# Redesigning a minibinder against a Microvirga GYD domain protein

An arginine on a short target helix met the starting binder in two ways, pairing with an aspartate and lying against a valine. The target was a GYD domain-containing protein from Microvirga, and the binder was a 71-residue minibinder. Every structure and binding outcome here came from computation, and none was measured.

Target sequence: MPTYISYGRYSRDAMRGMLAHPEDRTGPVSRLFESCGGRLINYFLTPGCEFDWVVLAEAPNEESMITVVLTVTGTGGVANIRTARALTGPEAMQMLQKSSEAARSFKSAGHAASPGQTA

Starting binder: SNFKFSQPFLEEMQDVLADAQAELAEKIAAFENAGGLSKKDRKRYYKEAGELRRLIANTKEVIAIILKANS

A model of the two together, with the target as the first chain:
Amino acid sequence: MPTYISYGRYSRDAMRGMLAHPEDRTGPVSRLFESCGGRLINYFLTPGCEFDWVVLAEAPNEESMITVVLTVTGTGGVANIRTARALTGPEAMQMLQKSSEAARSFKSAGHAASPGQTA
Amino acid sequence: SNFKFSQPFLEEMQDVLADAQAELAEKIAAFENAGGLSKKDRKRYYKEAGELRRLIANTKEVIAIILKANS
């Protein structure tokens, strides 16, 4: 199942609410992902960074991730959400191998392909 | 090797505290100057003031943790 990383901020009101009534958000976030066919891998609170939280999750497709993002955005409790398709080390290796194959026939703008170039 | 919190995070917590303290002071003054408040309005005041007092107390504790870690 494809993996995603998402991170962002809590709104000032959400932060005030959590400070007044501390809670573990892992359960609610996990259930949201499950409702969209995904799975929460890890949830982290990251105080002192430019973002307040980080989520690592699996989801079947981008549409499922968009649904999760739209759902949390609609609540107004989070802001500045960024989400990326995350590649594992093995996935990245396979995609780099495919890129090398494609590069053998692709001409960059204004240039011919450059096979056999050493590092 | 000691974990330290960033200055912007400390300042954010201090801002939350200052805003909550000001909001509580305004709410107390409005309640004390009000005439003829209903039973419902008095109950709402105590609930909301209680929420602010809890926010203030917990935010002070977070600030204390930050200052200790950063010392």

That arginine, R12, shared its target helix with M15, R16, L19 and A20. Nearby target loops carried R9 and the stretch from P47 to E50. The binder covered this site with its N-terminal loop and two helices. Each step made replacements in the baseline, meaning the best design so far.

Step 1. F9L/L55E/T59V changed both binder helices. F9 had rested on target P47 and G48, L55 had covered target R16 and L19, and T59 had grazed L19. The predicted consequence for complex formation was a large loss. No reliable bound arrangement emerged. Placing a charge against the nonpolar L19 was a plausible cause, although shrinking F9 could also have contributed.

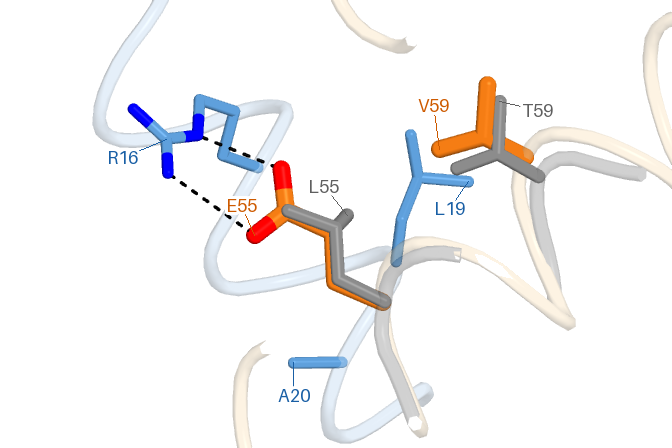
L55E and T59V are shown with target R16, L19 and A20, with old side chains gray, new ones orange and target residues blue. Only one of the repeated predictions is pictured each time, with dashes for its possible hydrogen bonds; some don't hold up in repeat predictions, and the text doesn't count them.

Step 2. E23L/E51M exchanged two glutamates for nonpolar residues. E23 had formed a salt bridge with target R16, and E51 a hydrogen bond with target H21. The pair was predicted to disfavor binding strongly. The binder could not be placed with confidence, perhaps because neither new side chain could supply those polar interactions.

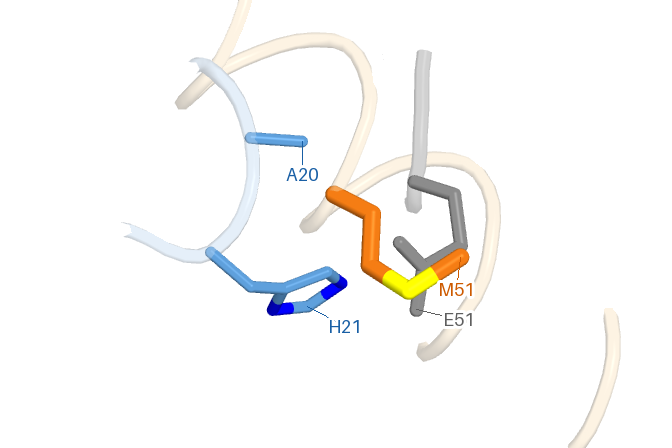
E51M is shown beside target A20 and H21.

Step 3. D15Y/E23T replaced two acids in the first helix, D15 at the edge of target R12 and E23 paired with target R16. In this variant, the modelled interaction was greatly weakened. Its position on the target was uncertain. Removing negative charge opposite two arginines probably spoiled the electrostatic match.

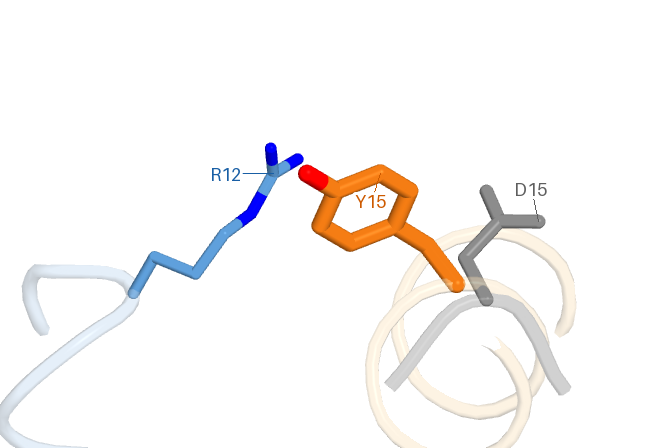
D15Y is shown with target R12.

Step 4. F5Y/I65V added a hydroxyl to the ring lying on target P47 and shortened a residue with no lasting target contact. The expected effect on complex formation was negligible, so the starting design remained the baseline. Y5 still lay on P47 and V65 made no steady contact. Either aromatic ring apparently suited the face of the proline.

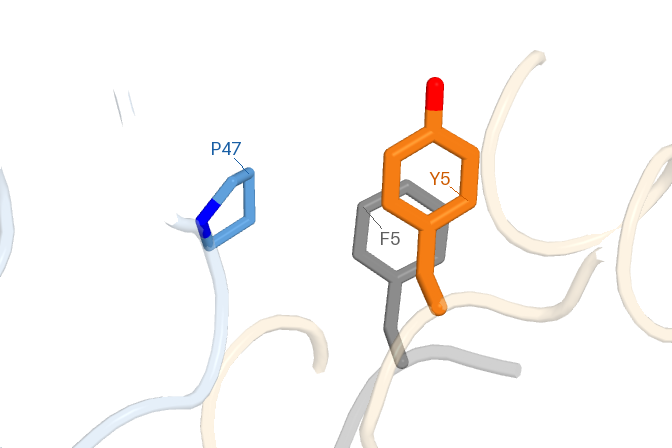
F5Y is shown next to target P47.

Step 5. F5Y/L55A/I65M revisited those two positions and also trimmed the leucine covering target R16 and L19. Together they strongly disfavored computed binding. No dependable complex was obtained. Since Y5 had been tolerated and position 65 lay outside the interface, the lost bulk of L55 was the likeliest explanation, though it was not tested alone.

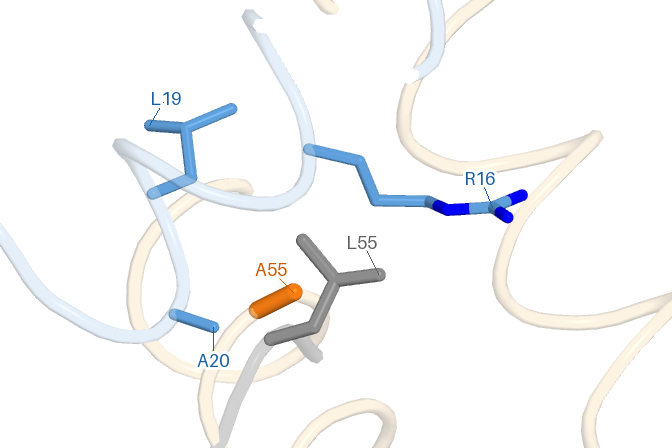
L55A is shown facing target R16, L19 and A20.

Step 6. S6H/E12L/N58V replaced three polar residues. S6 and N58 had hydrogen-bonded to the target backbone at G48 and L19, respectively, while E12 had paired with target R9 but sat near the like charge of target D52. The predicted interaction was strengthened, and this variant became the baseline. L12 settled against target R12 and M15. H6 lay along target G48, C49 and E50, hydrogen-bonding to the backbone of P47 and C49, while V58 only brushed target L19. Elsewhere, binder F3 reached target G48, binder P8 made a backbone hydrogen bond to target R9, and binder F9 shifted from G48 to M15. Binder V16 lost its contact with R12, and E51 its hydrogen bond to target H21. Trading charge repulsion for nonpolar packing may have helped, as may the fuller contact with the loop.

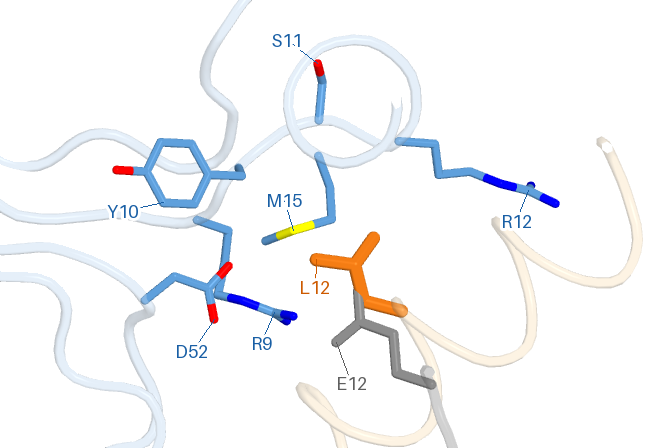
E12L is shown among target R9, R12, M15 and D52.

Step 7. L12M/M13H altered neighbors in the first helix, L12 against target R12 and M15, and M13 against target M15 and L19. The computed consequence for complex formation was a gain, and both replacements were carried forward. Each new residue kept the same partners, while binder V16 lost a contact with M15. These contacts did not explain the improvement.

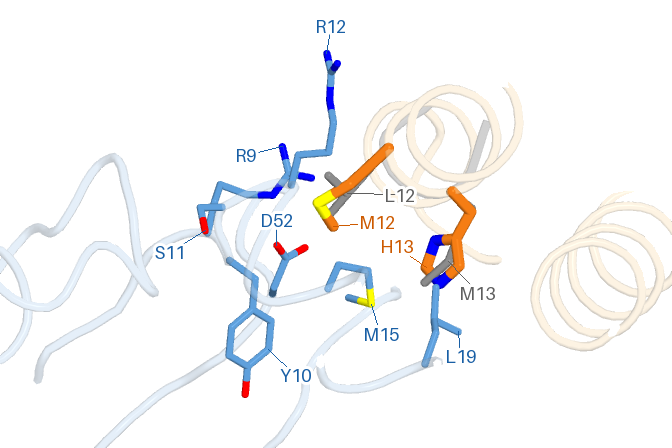
L12M and M13H are shown with target R12, M15 and L19.

Step 8. F3M/E23H replaced a ring resting on target P47 and G48, along with the acid paired with target R16. The combination was predicted to disfavor binding heavily. No clear binding mode remained. Histidine, being mostly uncharged, was probably a poor partner for arginine, and methionine may have covered the loop less well than a flat ring.

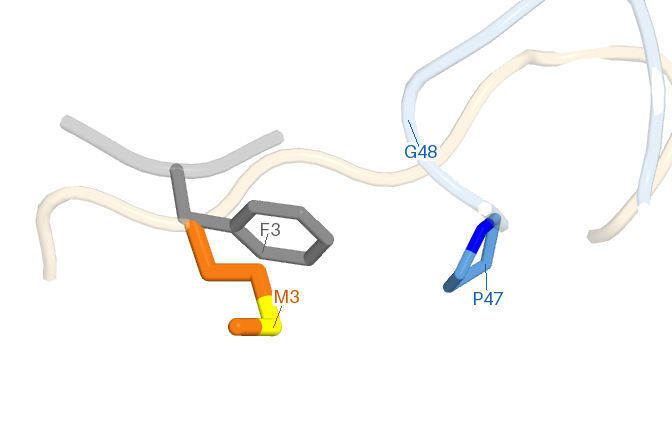
F3M is shown by target P47 and G48, with the variant overlaid on the earlier design's pose.

Step 9. P8L/M12L replaced a proline in marginal contact with target R9 and restored leucine where methionine had met target R12 and M15. The modelled interaction grew stronger, making this the new baseline. L8 made a backbone hydrogen bond to R9 and leaned on target E50, while L12 kept both partners. Binder V16 and T59 gained contacts with target M15 and L19, respectively, although binder H6 lost its hydrogen bond to C49 and binder F9 left M15. The less flexible leucine may have fitted position 12 better, but the two replacements were not separated.

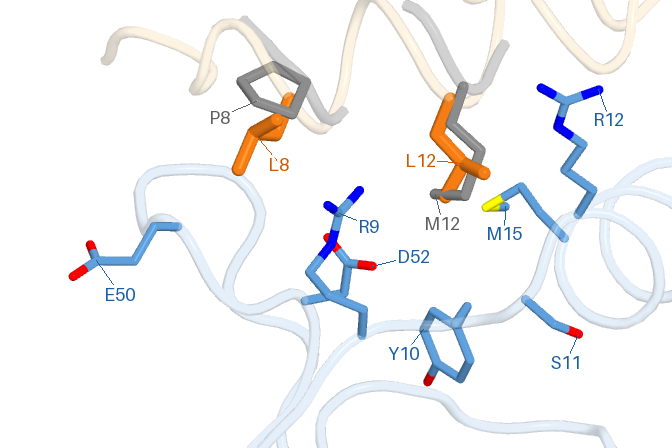
M12L and P8L are shown with target R9, R12, M15 and E50.

Step 10. L12N/L55F changed two leucines, one on target R12 and M15, the other on target R16, L19 and A20. The predicted result for complex formation was a large loss. The binder had no trustworthy placement. A short amide probably suited M15 poorly, and a rigid ring at position 55 may have crowded the target helix.

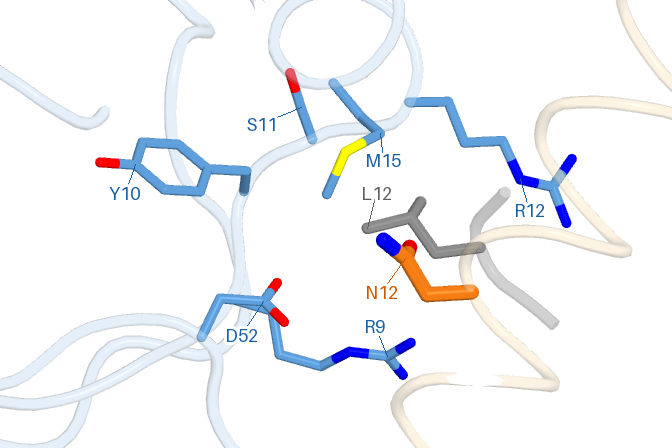
L12N is shown near target R9, R12, M15 and D52.

Step 11. F3E/F9Y/V62L altered F3 on target P47 and G48, F9 on P47, and V62 at the fringe of target L19. These replacements strongly disfavored modelled binding. The new contacts could not be assigned. A carboxylate was probably a poor substitute for a ring against proline and glycine, though the other changes may have shared the blame.

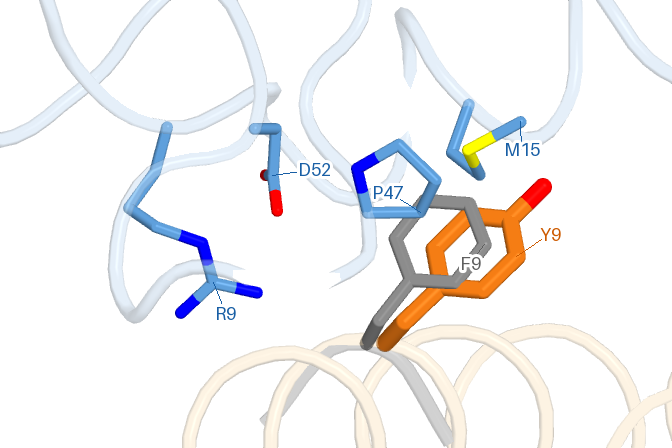
F9Y is shown with target R9, M15, P47 and D52, superimposed on the earlier design's pose.

Step 12. F9N/L12V/L52M changed the ring on target P47, the leucine on target R12 and M15, and a leucine that skimmed target R16. In this variant, the computed interaction was much weaker. No convincing complex formed. Smaller side chains at positions 9 and 12 plausibly left too little nonpolar packing, and both asparagine and valine are relatively poor helix formers.

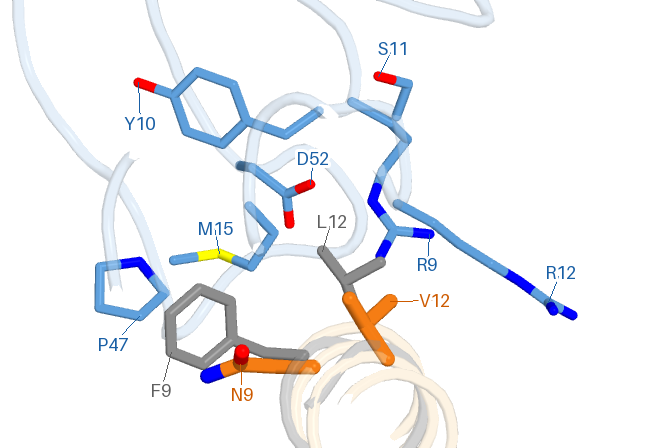
F9N and L12V are shown with target R12, M15 and P47, overlaid on the earlier design's pose.

Step 13. H6F/L12S replaced the histidine running along target P47 to E50 and the leucine against target R12 and M15. The expected consequence for complex formation was a severe loss. The bound geometry was unresolved. Serine was probably too small and polar to stand in for leucine, while the part played by F6 remained unknown.

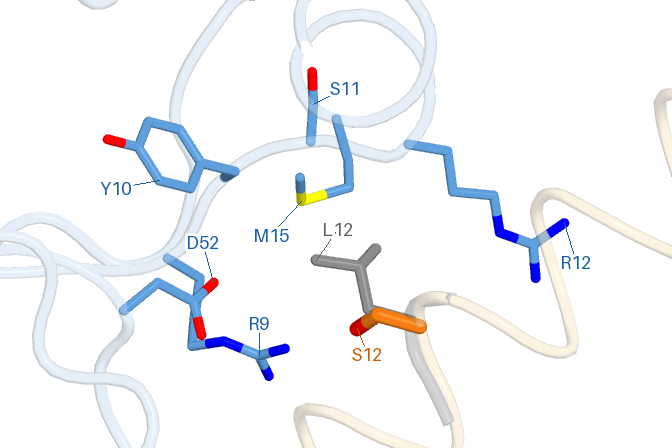
L12S is shown near target R9, R12 and M15, with the variant placed in the earlier design's pose.

Step 14. F5I/F9Y changed two rings that had both rested on target P47. The pair was predicted to disfavor binding, plainly but less severely. Both new residues still touched P47, and Y9 also reached target M15. However, binder F3 lost P47 and binder D15 lost its salt bridge to target R12, suggesting that the local changes had disturbed the wider fit.

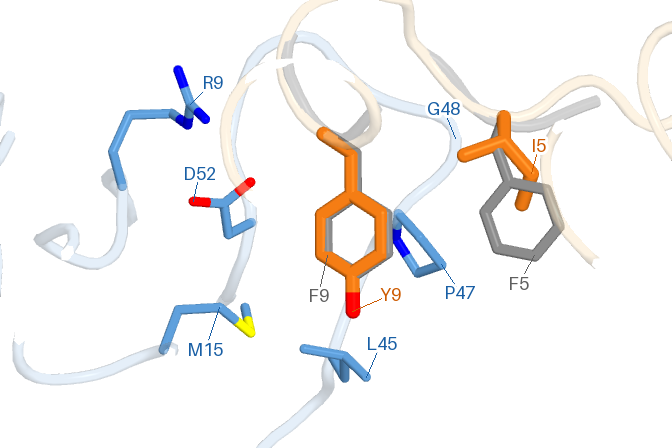
F9Y and F5I are shown with target M15, L45, P47 and G48.

Step 15. H6S/L8P restored two starting residues, where H6 had followed target P47 to E50 and L8 had met target R9 and E50. The predicted interaction was preserved, and the baseline stayed unchanged. S6 hydrogen-bonded to the target backbone at P47 and C49 and touched G48, while P8 kept both of the leucine's contacts. The tolerance probably reflected hydrogen bonds made through the binder's main chain, and hinted that position 12 mattered more in the earlier gains.

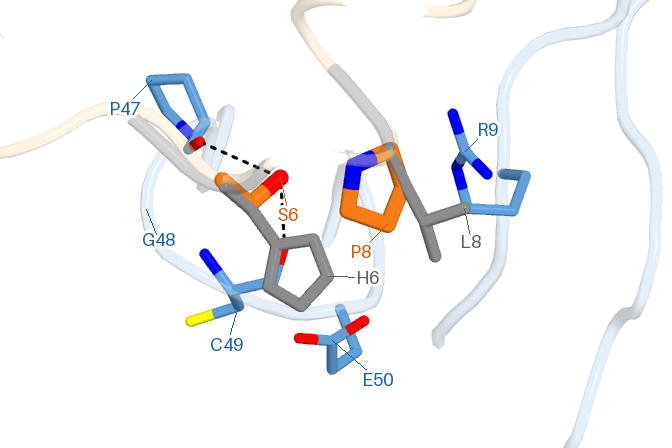
H6S and L8P are shown with target R9 and the loop from P47 to E50.

Step 16. D15T/L52P replaced an aspartate salt-bridged to target R12 and a leucine that scarcely reached target R16. For complex formation, the computed result was a large loss. T15 still touched R12 without pairing charges, and P52 made no steady contact. Binder D19 gained packing against R12, while binder T59 lost target L19. The missing salt bridge, distortion of the second helix by proline, or both could have been responsible.

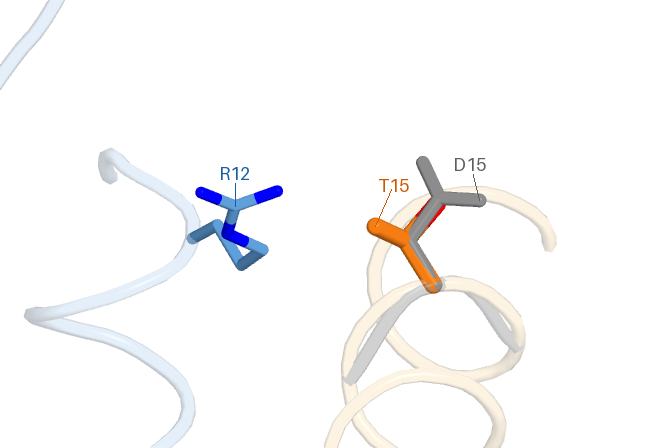
D15T is shown beside target R12.

Step 17. L12Q/E23W replaced the leucine on target R12 and M15 and the glutamate paired with target R16. The combination strongly disfavored predicted binding. No bound position could be trusted. Glutamine brought polarity to a packing site and tryptophan could not form a salt bridge, so either may have caused the decline.

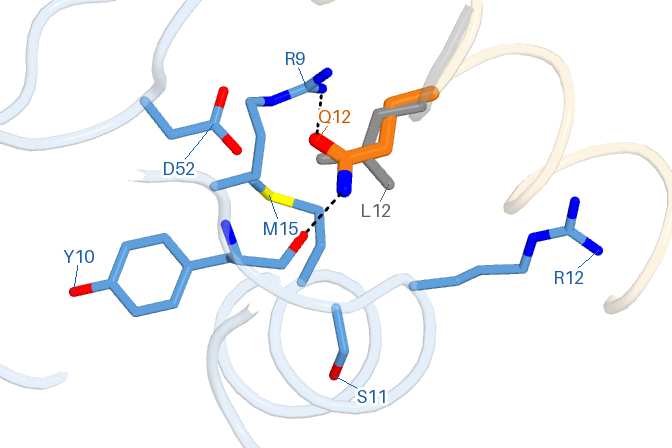
L12Q is shown among target R9, R12, M15 and D52.

The best design was the baseline reached in step 9. It carried S6H/P8L/E12L/M13H/N58V, had a confidently modelled interface, and was predicted to bind far better than the start.

Final binder: SNFKFHQLFLELHQDVLADAQAELAEKIAAFENAGGLSKKDRKRYYKEAGELRRLIAVTKEVIAIILKANS

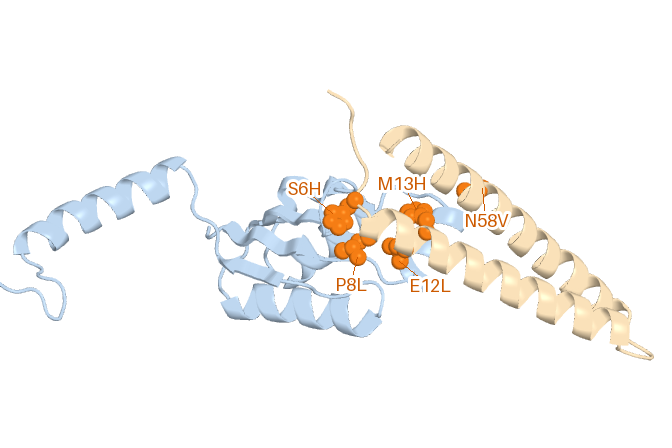
The whole final complex is shown with the target pale blue, the binder pale orange and side chains that differ from the start as orange spheres.

For this target, the predictions favored a nonpolar center flanked by acids. Binder position 12 suited leucine or methionine against target R12 and M15, while binder H13, V16, L55 and T59 covered the target helix around L19. Binder D15 and D19 paired with target R12, and binder E23 with target R16. Around target P47, the predictions favored aromatic rings at binder positions 3, 5 and 9, with tyrosine tolerated at 5. Positions 6 and 8 accepted different side chains while keeping their backbone hydrogen bonds.

The predictions disfavored variants with small or polar residues at position 12, substitutes for F3, F9 or L55, loss of the acid at 15 or 23, or proline within the second helix. Because replacements always came in groups, these preferences were inferred from combinations and not established for any single residue.